Mutations in a minibinder designed against sarcosine oxidase subunit gamma

The target is the gamma subunit of a bacterial sarcosine oxidase.

Target sequence: MTVDLREIALPRQVDLRVDPIAPAATRIGELLGTPLPVVPNTGSEAVLWLGPDEWLVFGASEDQLRTALGDTPGSVVDVSANRVVYELSGPDARDVLEQGCAIDLHPRAFGPGRCAQTMLARANVILHQVDAAPTYRLLVRPSFAGYLTSWLRDAMSAAG

Starting binder sequence: LRKLDLSDPADRAKALYYIAILFAAGRSLGKSDAEIRQSSYNYFTERYGVDNIRPYLDEYLRRQ

Backbone model:
């Protein structure tokens, strides 16, 4: 079993809500250096799609996003404290997740640049596949972090 | 964000657009249409205060 689990720090986490067809959404994409994703369940290291008018942004501050939003209806809320981030990586990482993930992780269904709000065992997570190695990021409420890491360590051991 | 009023044509158009997106999102993850219908209903009621979205969800599915 070749897989690594570690906690990582992202620079910030900001919840953004805005109508995707409003000019402000384009301005925010320009601010981020990449368009806000509009294909469902896609993302990058700068931003994840969470819903038709909602994104989790890592690549800009609350103040930058509020400025780009301007008078457009929407919201910008710094949620950096709301989730701890774990990175699970290595050739066996998908096999570990498949022991308890609620969605199909086969490469034809879930690959680099995909994200989803789903369940891993009993924890609600935001799951993001960063690359084809594969590398996965798991964003989870702090109250479930201990449960999730214990579950992951057991799954990593059982696969071996 | 403000509540949507489905009697308003602009709000209705936004809701119909979001319904299509929510189904595409759920299907891309392998969820059943029944699961997506329920989660979409919850999305509109909780986020937008809409209590009469069910006929629009049902019509979307009927037209598939």
């Amino acid at each position: 079993m070749t897989v690594d689990l570690r906690e990582i720090a992202l620079p910030r986490q900001v919840d953004l809500r805005v109508d995707p067809i409003a000019p402000a959404a384009t301005r925010i994409g320009e601010l981020l250096g990449t368009p806000l994703p509009v294909v469902p369940n896609t993302g990058s290291e700068a931003v994840l799609w969470l819903g038709p008018d909602e994104w989790l942004v890592f690549g800009a501050s609350e103040d930058q996003l509020r400025t780009a939003l301007g008078d457009t209806p929407g919201s910008v809320v710094d949620v950096s404290a709301n989730r701890v981030v774990y990175e699970l990586s290595g050739p066996d990482a998908r096999d570990v997740l498949e022991q308890g993930c609620a969605i199909d992780l086969h490469p034809r269904a879930f690959g680099p640049g995909r994200c989803a709000q789903t369940m891993l065992a009993r924890a609600n997570v935001i799951l993001h596949q960063v690359d084809a190695a594969p590398t996965y990021r798991l964003l989870v409420r702090p109250s479930f972090a201990g449960y999730l890491t214990s579950w992951l360590r057991d799954a990593m051991s059982a696969a071996g | 964000l403000r509540k949507l009023d489905l009697s308003d044509p602009a709000d209705r158009a936004k809701a119909l657009y979001y319904i299509a997106i929510l189904f595409a999102a759920g299907r891309s993850l392998g969820k059943s249409d029944a699961e997506i219908r329920q989660s979409s209903y919850n999305y509109f009621t909780e986020r937008y205060g809409v209590d009469n979205i069910r006929p629009y969800l049902d019509e979307y599915l009927r037209r598939q």

All structures here are predicted, and each effect on binding is computed from the modelled interface rather than measured.

The first mutant changes tyrosine 43 to tryptophan in the binder's second helix, where the tyrosine rests against target Pro52 and hydrogen-bonds to target Asp53. The mutation is predicted to be beneficial, and this mutant becomes the current lead. Trp43 gives up the hydrogen bond and lies against both residues. Its broader ring probably covers this target loop well enough to outweigh the lost polar contact.

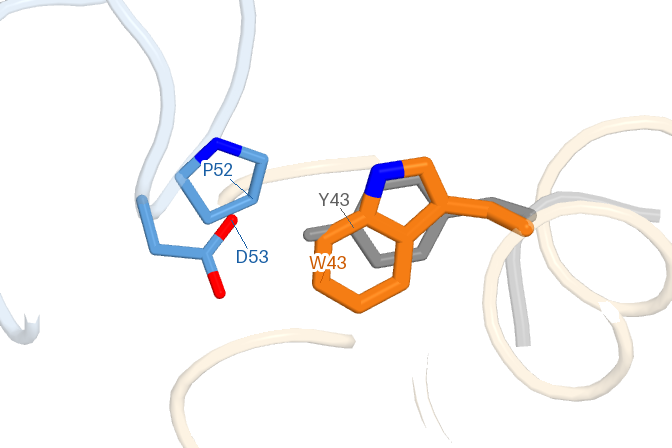
Tyrosine 43 to tryptophan, with the old side chain in gray, the new one in orange, and target Pro52 and Asp53 in blue. Only one of the repeated predictions is pictured each time, with dashes for its possible hydrogen bonds; the description keeps to bonds found in a majority of the models.

The next mutant combines serine 28 to aspartate with threonine 45 to valine. Ser28, in the first helix, hydrogen-bonds to target Asn41 and Arg114, while Thr45, in the second, has no consistent contact with the target. Together the mutations are predicted to be beneficial, and both are kept. Asp28 retains the bond to Asn41 and forms a salt bridge with Arg114, whereas Val45 stays out of the interface. The new charge pair is the likelier source of the gain, although neither mutation is tested alone.

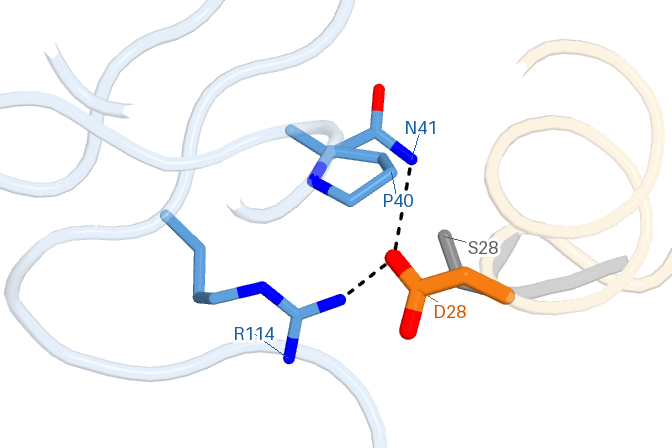
Serine 28 to aspartate, with target Pro40, Asn41 and Arg114.

Isoleucine 21 to tryptophan and leucine 29 to tyrosine are then made together in the first helix. The binder's Ile21 sits against target Trp49 and Pro52, and its Leu29 against target Asn41, Ile103 and Ala116. This pair is predicted to be strongly deleterious, so the current lead stands. The mutant cannot be placed reliably on the target. Larger rings may overfill spaces suited to aliphatic side chains, but either mutation, or both, could be responsible.

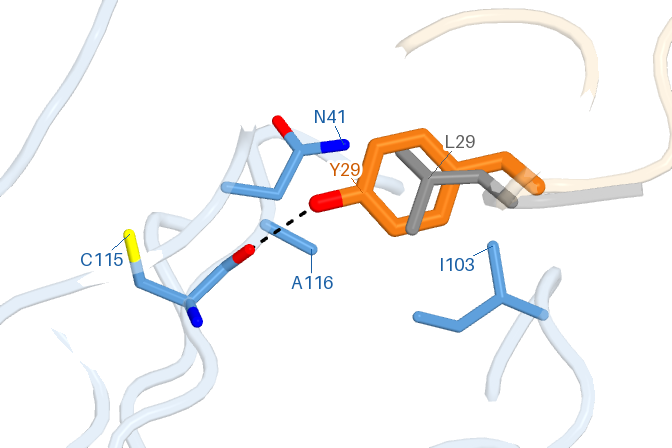
Leucine 29 to tyrosine, with target Asn41, Ile103, Cys115 and Ala116.

Tyrosine 17 to arginine replaces a first-helix residue that only grazes target Pro20 and Ile21. A beneficial effect is predicted, and the arginine joins the current lead. It forms a salt bridge with target Asp19 and leans on target Ile21, while the binder's neighboring Tyr18 gains a hydrogen bond to Asp19 and contact with Pro20. The long, positive side chain appears to turn a marginal position into a useful one, perhaps also settling its neighbor against the loop.

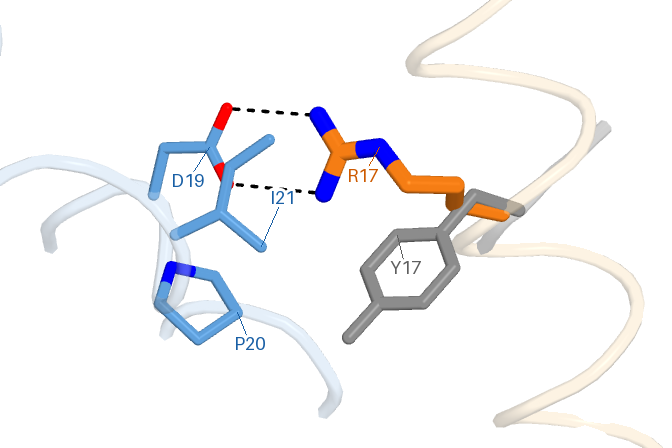
Tyrosine 17 to arginine, with target Asp19, Pro20 and Ile21.

Isoleucine 21 to methionine alters the binder residue that meets target Trp49 and Pro52. The change is predicted to be neutral and is not retained. Met21 touches the same partners, although binder Leu1 loses its contacts with target Arg17 and Gly74. A flexible hydrophobic chain of similar volume seems able to do the isoleucine's job without improving on it.

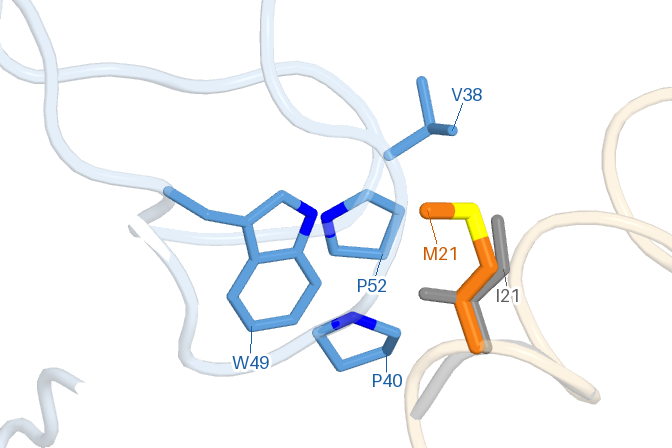
Isoleucine 21 to methionine, with target Val38, Pro40, Trp49 and Pro52.

Another mutant pairs alanine 25 to proline with arginine 47 to glutamate. Ala25, in the first helix, nestles against target Pro40 and Trp49 and makes a backbone hydrogen bond to target Asn41. Arg47, in the second, forms salt bridges with target Asp53 and Glu54 while lying against the like-charged target Arg17. The combination is predicted to be highly deleterious and is discarded. The binder shifts, Pro25 has no stable contact, and Glu47 pairs with target Arg17 but sits near the negative Glu54. Binder Ala24 and Gly26 pick up contacts, but Tyr18 and Asp28 lose their hydrogen bonds to target Asp19 and Asn41, and binder Ile21 leaves Trp49. Proline may distort the helix and glutamate may be repelled by the acidic patch, though these effects cannot be separated here.

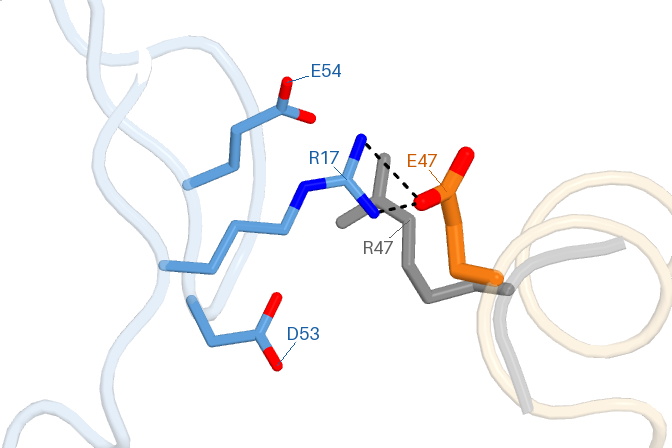
Arginine 47 to glutamate, with target Arg17, Asp53 and Glu54.

Alanine 24 to glutamate lengthens a first-helix side chain that just brushes target Pro40. The prediction is neutral, and the current lead keeps its alanine. Glu24 makes fuller contact with Pro40 but finds no partner for its charge, which may be why the added contact brings no advantage.

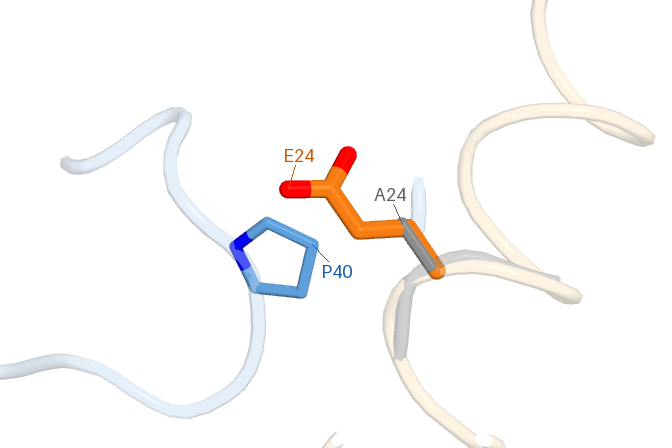
Alanine 24 to glutamate, with target Pro40.

Next door, alanine 25 to asparagine changes the residue that fits against target Pro40 and Trp49 and bonds through its backbone to target Asn41. This mutation is predicted to be deleterious and is dropped. Asn25 still touches Pro40 and Trp49 and hydrogen-bonds to Asn41, but binder Leu29 loses contact with target Ala116. The helix probably approaches the target so closely here that a larger, polar side chain disturbs the fit one turn away.

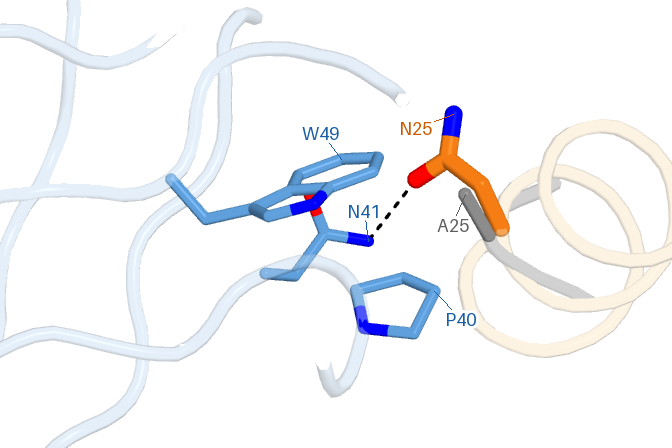
Alanine 25 to asparagine, with target Pro40, Asn41 and Trp49.

In the binder's N-terminal loop, leucine 1 to methionine replaces a residue lying against target Arg17 and Gly74. The exchange is predicted to be neutral, leaving the current lead unchanged. Met1 keeps only the contact with Gly74, which suggests that touching target Arg17 from this position is worth little.

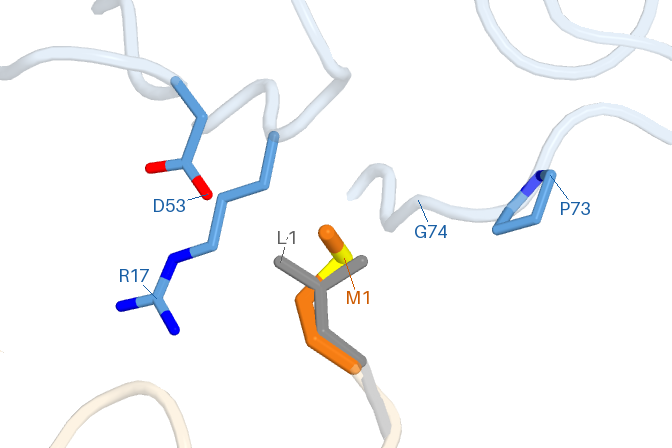
Leucine 1 to methionine, with target Arg17, Asp53, Pro73 and Gly74.

Arginine 17 to isoleucine puts a branched hydrocarbon where the binder's arginine pairs with target Asp19 and touches target Ile21. The effect is predicted to be deleterious, and the arginine stays. Ile17 makes no lasting contact with the target. Binder Tyr18 also loses its hydrogen bond to Asp19, and binder Arg47 its salt bridge with target Asp53. Taken with the original tyrosine, this result suggests that the position benefits from reach and positive charge more than from hydrophobic surface.

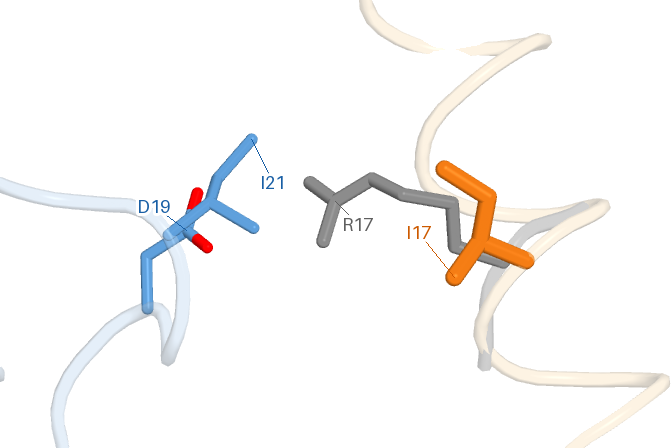
Arginine 17 to isoleucine, with target Asp19 and Ile21.

Tyrosine 18 to arginine changes a first-helix residue that hydrogen-bonds to target Asp19 and lies against target Pro20, Pro52 and Asp53. This mutant is predicted to be severely deleterious and is set aside. No dependable bound arrangement emerges, so new contacts cannot be assigned. Although the nearby aspartates might seem to invite a positive charge, arginine probably cannot replace the fit of an aromatic ring against the prolines.

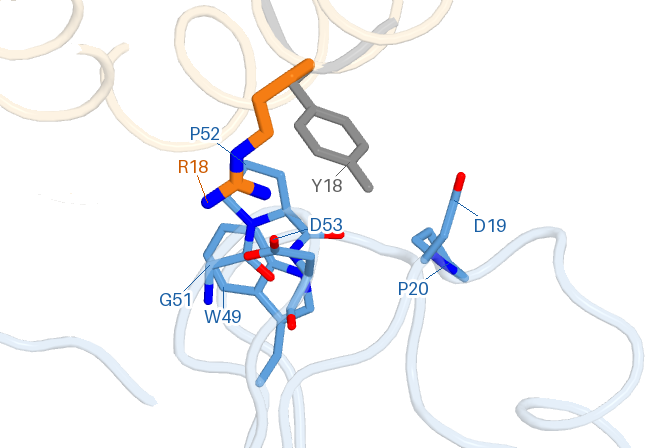
Tyrosine 18 to arginine, with the mutant superimposed on the current lead's pose, among target Asp19, Pro20, Trp49, Pro52 and Asp53.

Leucine 1 to arginine places a positive side chain where the leucine meets target Arg17 and Gly74. It is predicted to be neutral and is not adopted. Arg1 only skims target Pro73 and Gly74, so the leucine's packing appears to be dispensable.

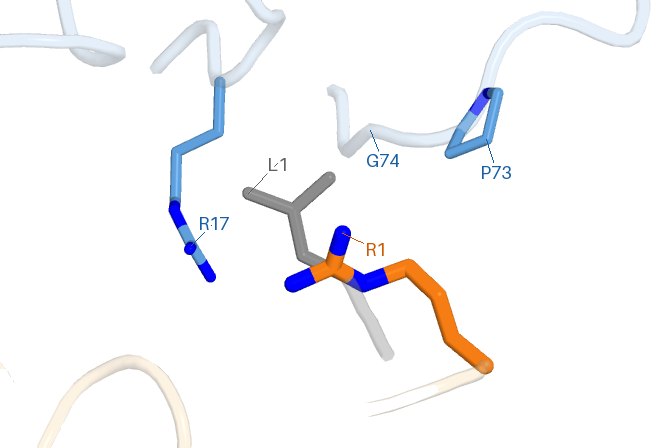
Leucine 1 to arginine, with the earlier binder superimposed on the mutant's pose, near target Arg17, Pro73 and Gly74.

Leucine 1 to glutamate brings the opposite charge to the same site beside target Arg17 and Gly74. Here too the predicted effect is neutral, and leucine remains. Glu1 lightly touches target Pro73, Gly74 and Ser75 without pairing with target Arg17, and binder Arg47 loses its salt bridge to target Glu54. Tolerance of either charge is consistent with a loosely held chain end at the rim of the interface.

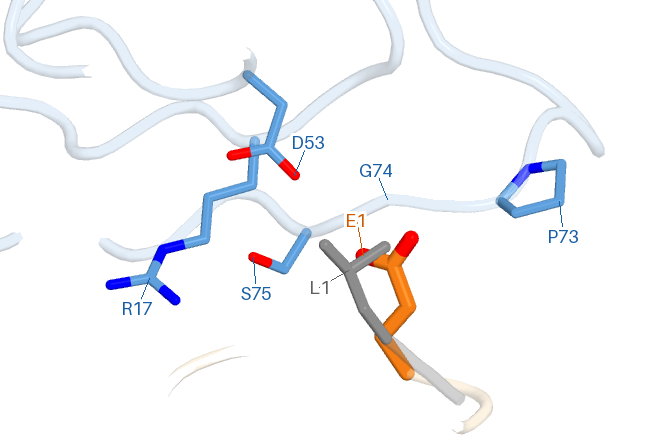
Leucine 1 to glutamate, with target Arg17, Asp53, Pro73, Gly74 and Ser75.

Lysine 14 to methionine removes a charge from the first helix. Lys14 forms a salt bridge with target Asp19 in the starting design but scarcely reaches it in the current lead. The mutation is predicted to be neutral and is not carried forward. Met14 has equally faint contact with Asp19. The lysine's charge may matter little now that binder Arg17 pairs with that aspartate.

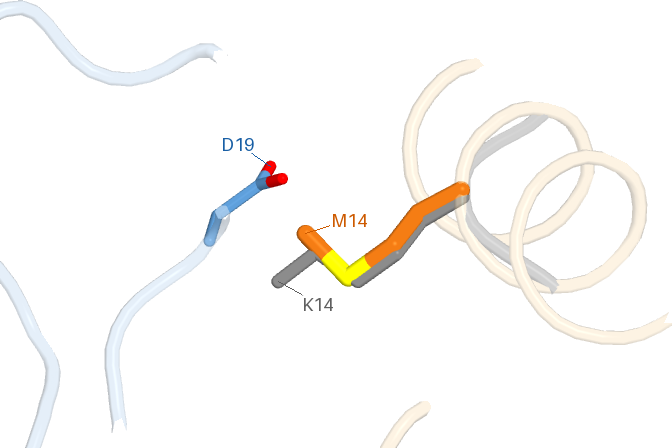
Lysine 14 to methionine, with target Asp19.

Lysine 14 to tyrosine sets an aromatic ring at the same point of glancing contact with target Asp19. A deleterious effect is predicted, so the lysine is retained. Tyr14 presses against Asp19 and hydrogen-bonds to it, yet binder Ile21 loses target Trp49 and binder Leu1 loses target Gly74. Accommodating the rigid ring may nudge the binder out of its better fit, costing more than the new hydrogen bond returns.

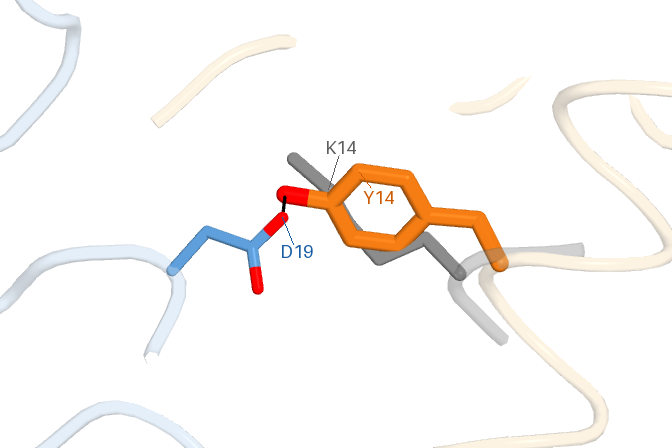
Lysine 14 to tyrosine, with target Asp19.

Tyrosine 18 to serine keeps a hydroxyl group on the residue that bonds to target Asp19 and contacts target Pro20, Pro52 and Asp53. The mutation is predicted to be deleterious, and the current lead is unchanged. Ser18 touches only Pro52, and binder Arg17 no longer rests on target Ile21. Serine is presumably too short to span the two target loops, and this result, like that for arginine, points to the value of the ring.

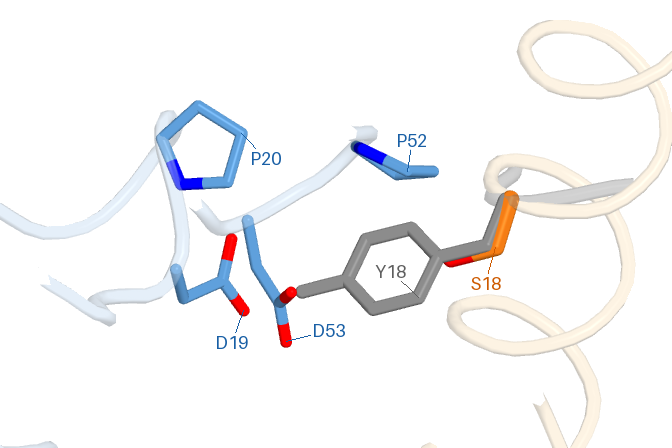
Tyrosine 18 to serine, with target Asp19, Pro20, Pro52 and Asp53.

The best design overall carries tyrosine 17 to arginine, serine 28 to aspartate, tyrosine 43 to tryptophan and threonine 45 to valine. Its interface is modelled with confidence, and relative to the starting design the mutations together are predicted to be strongly beneficial.

Final binder sequence: LRKLDLSDPADRAKALRYIAILFAAGRDLGKSDAEIRQSSYNWFVERYGVDNIRPYLDEYLRRQ

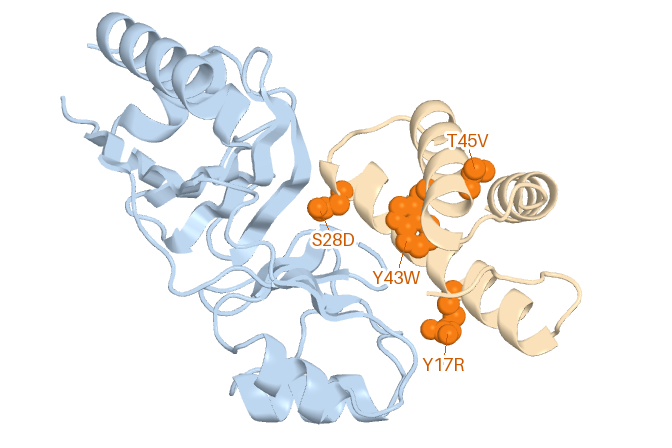
The whole final complex, with the target in pale blue, the binder in pale orange, and the side chains that differ from the start as orange spheres.

The predictions favor a binder that covers the target's Pro20, Pro40, Trp49 and Pro52 with closely fitted, largely nonpolar side chains. On the binder, that means tyrosine at 18, tryptophan at 43, a medium-sized hydrophobic residue such as isoleucine or methionine at 21, and a small alanine at 25. Binder Leu22 and Leu29 extend this packing and Tyr48 hydrogen-bonds to target Asp53, although none of these is varied on its own.

Around that center, the predictions favor complementary charges: arginine at 17 for target Asp19 and, on the less direct evidence of paired mutations, aspartate at 28 for target Arg114 and arginine at 47 for target Asp53 and Glu54. Binder positions 1 and 24 accept the substitutions tried but gain nothing from them. The changes to avoid are removing the ring at 18, making 17 hydrophobic, enlarging 25 and placing tyrosine at 14, along with bulky aromatics at both 21 and 29 or proline at 25 combined with glutamate at 47. An added contact appears to help only when the surrounding packing is preserved.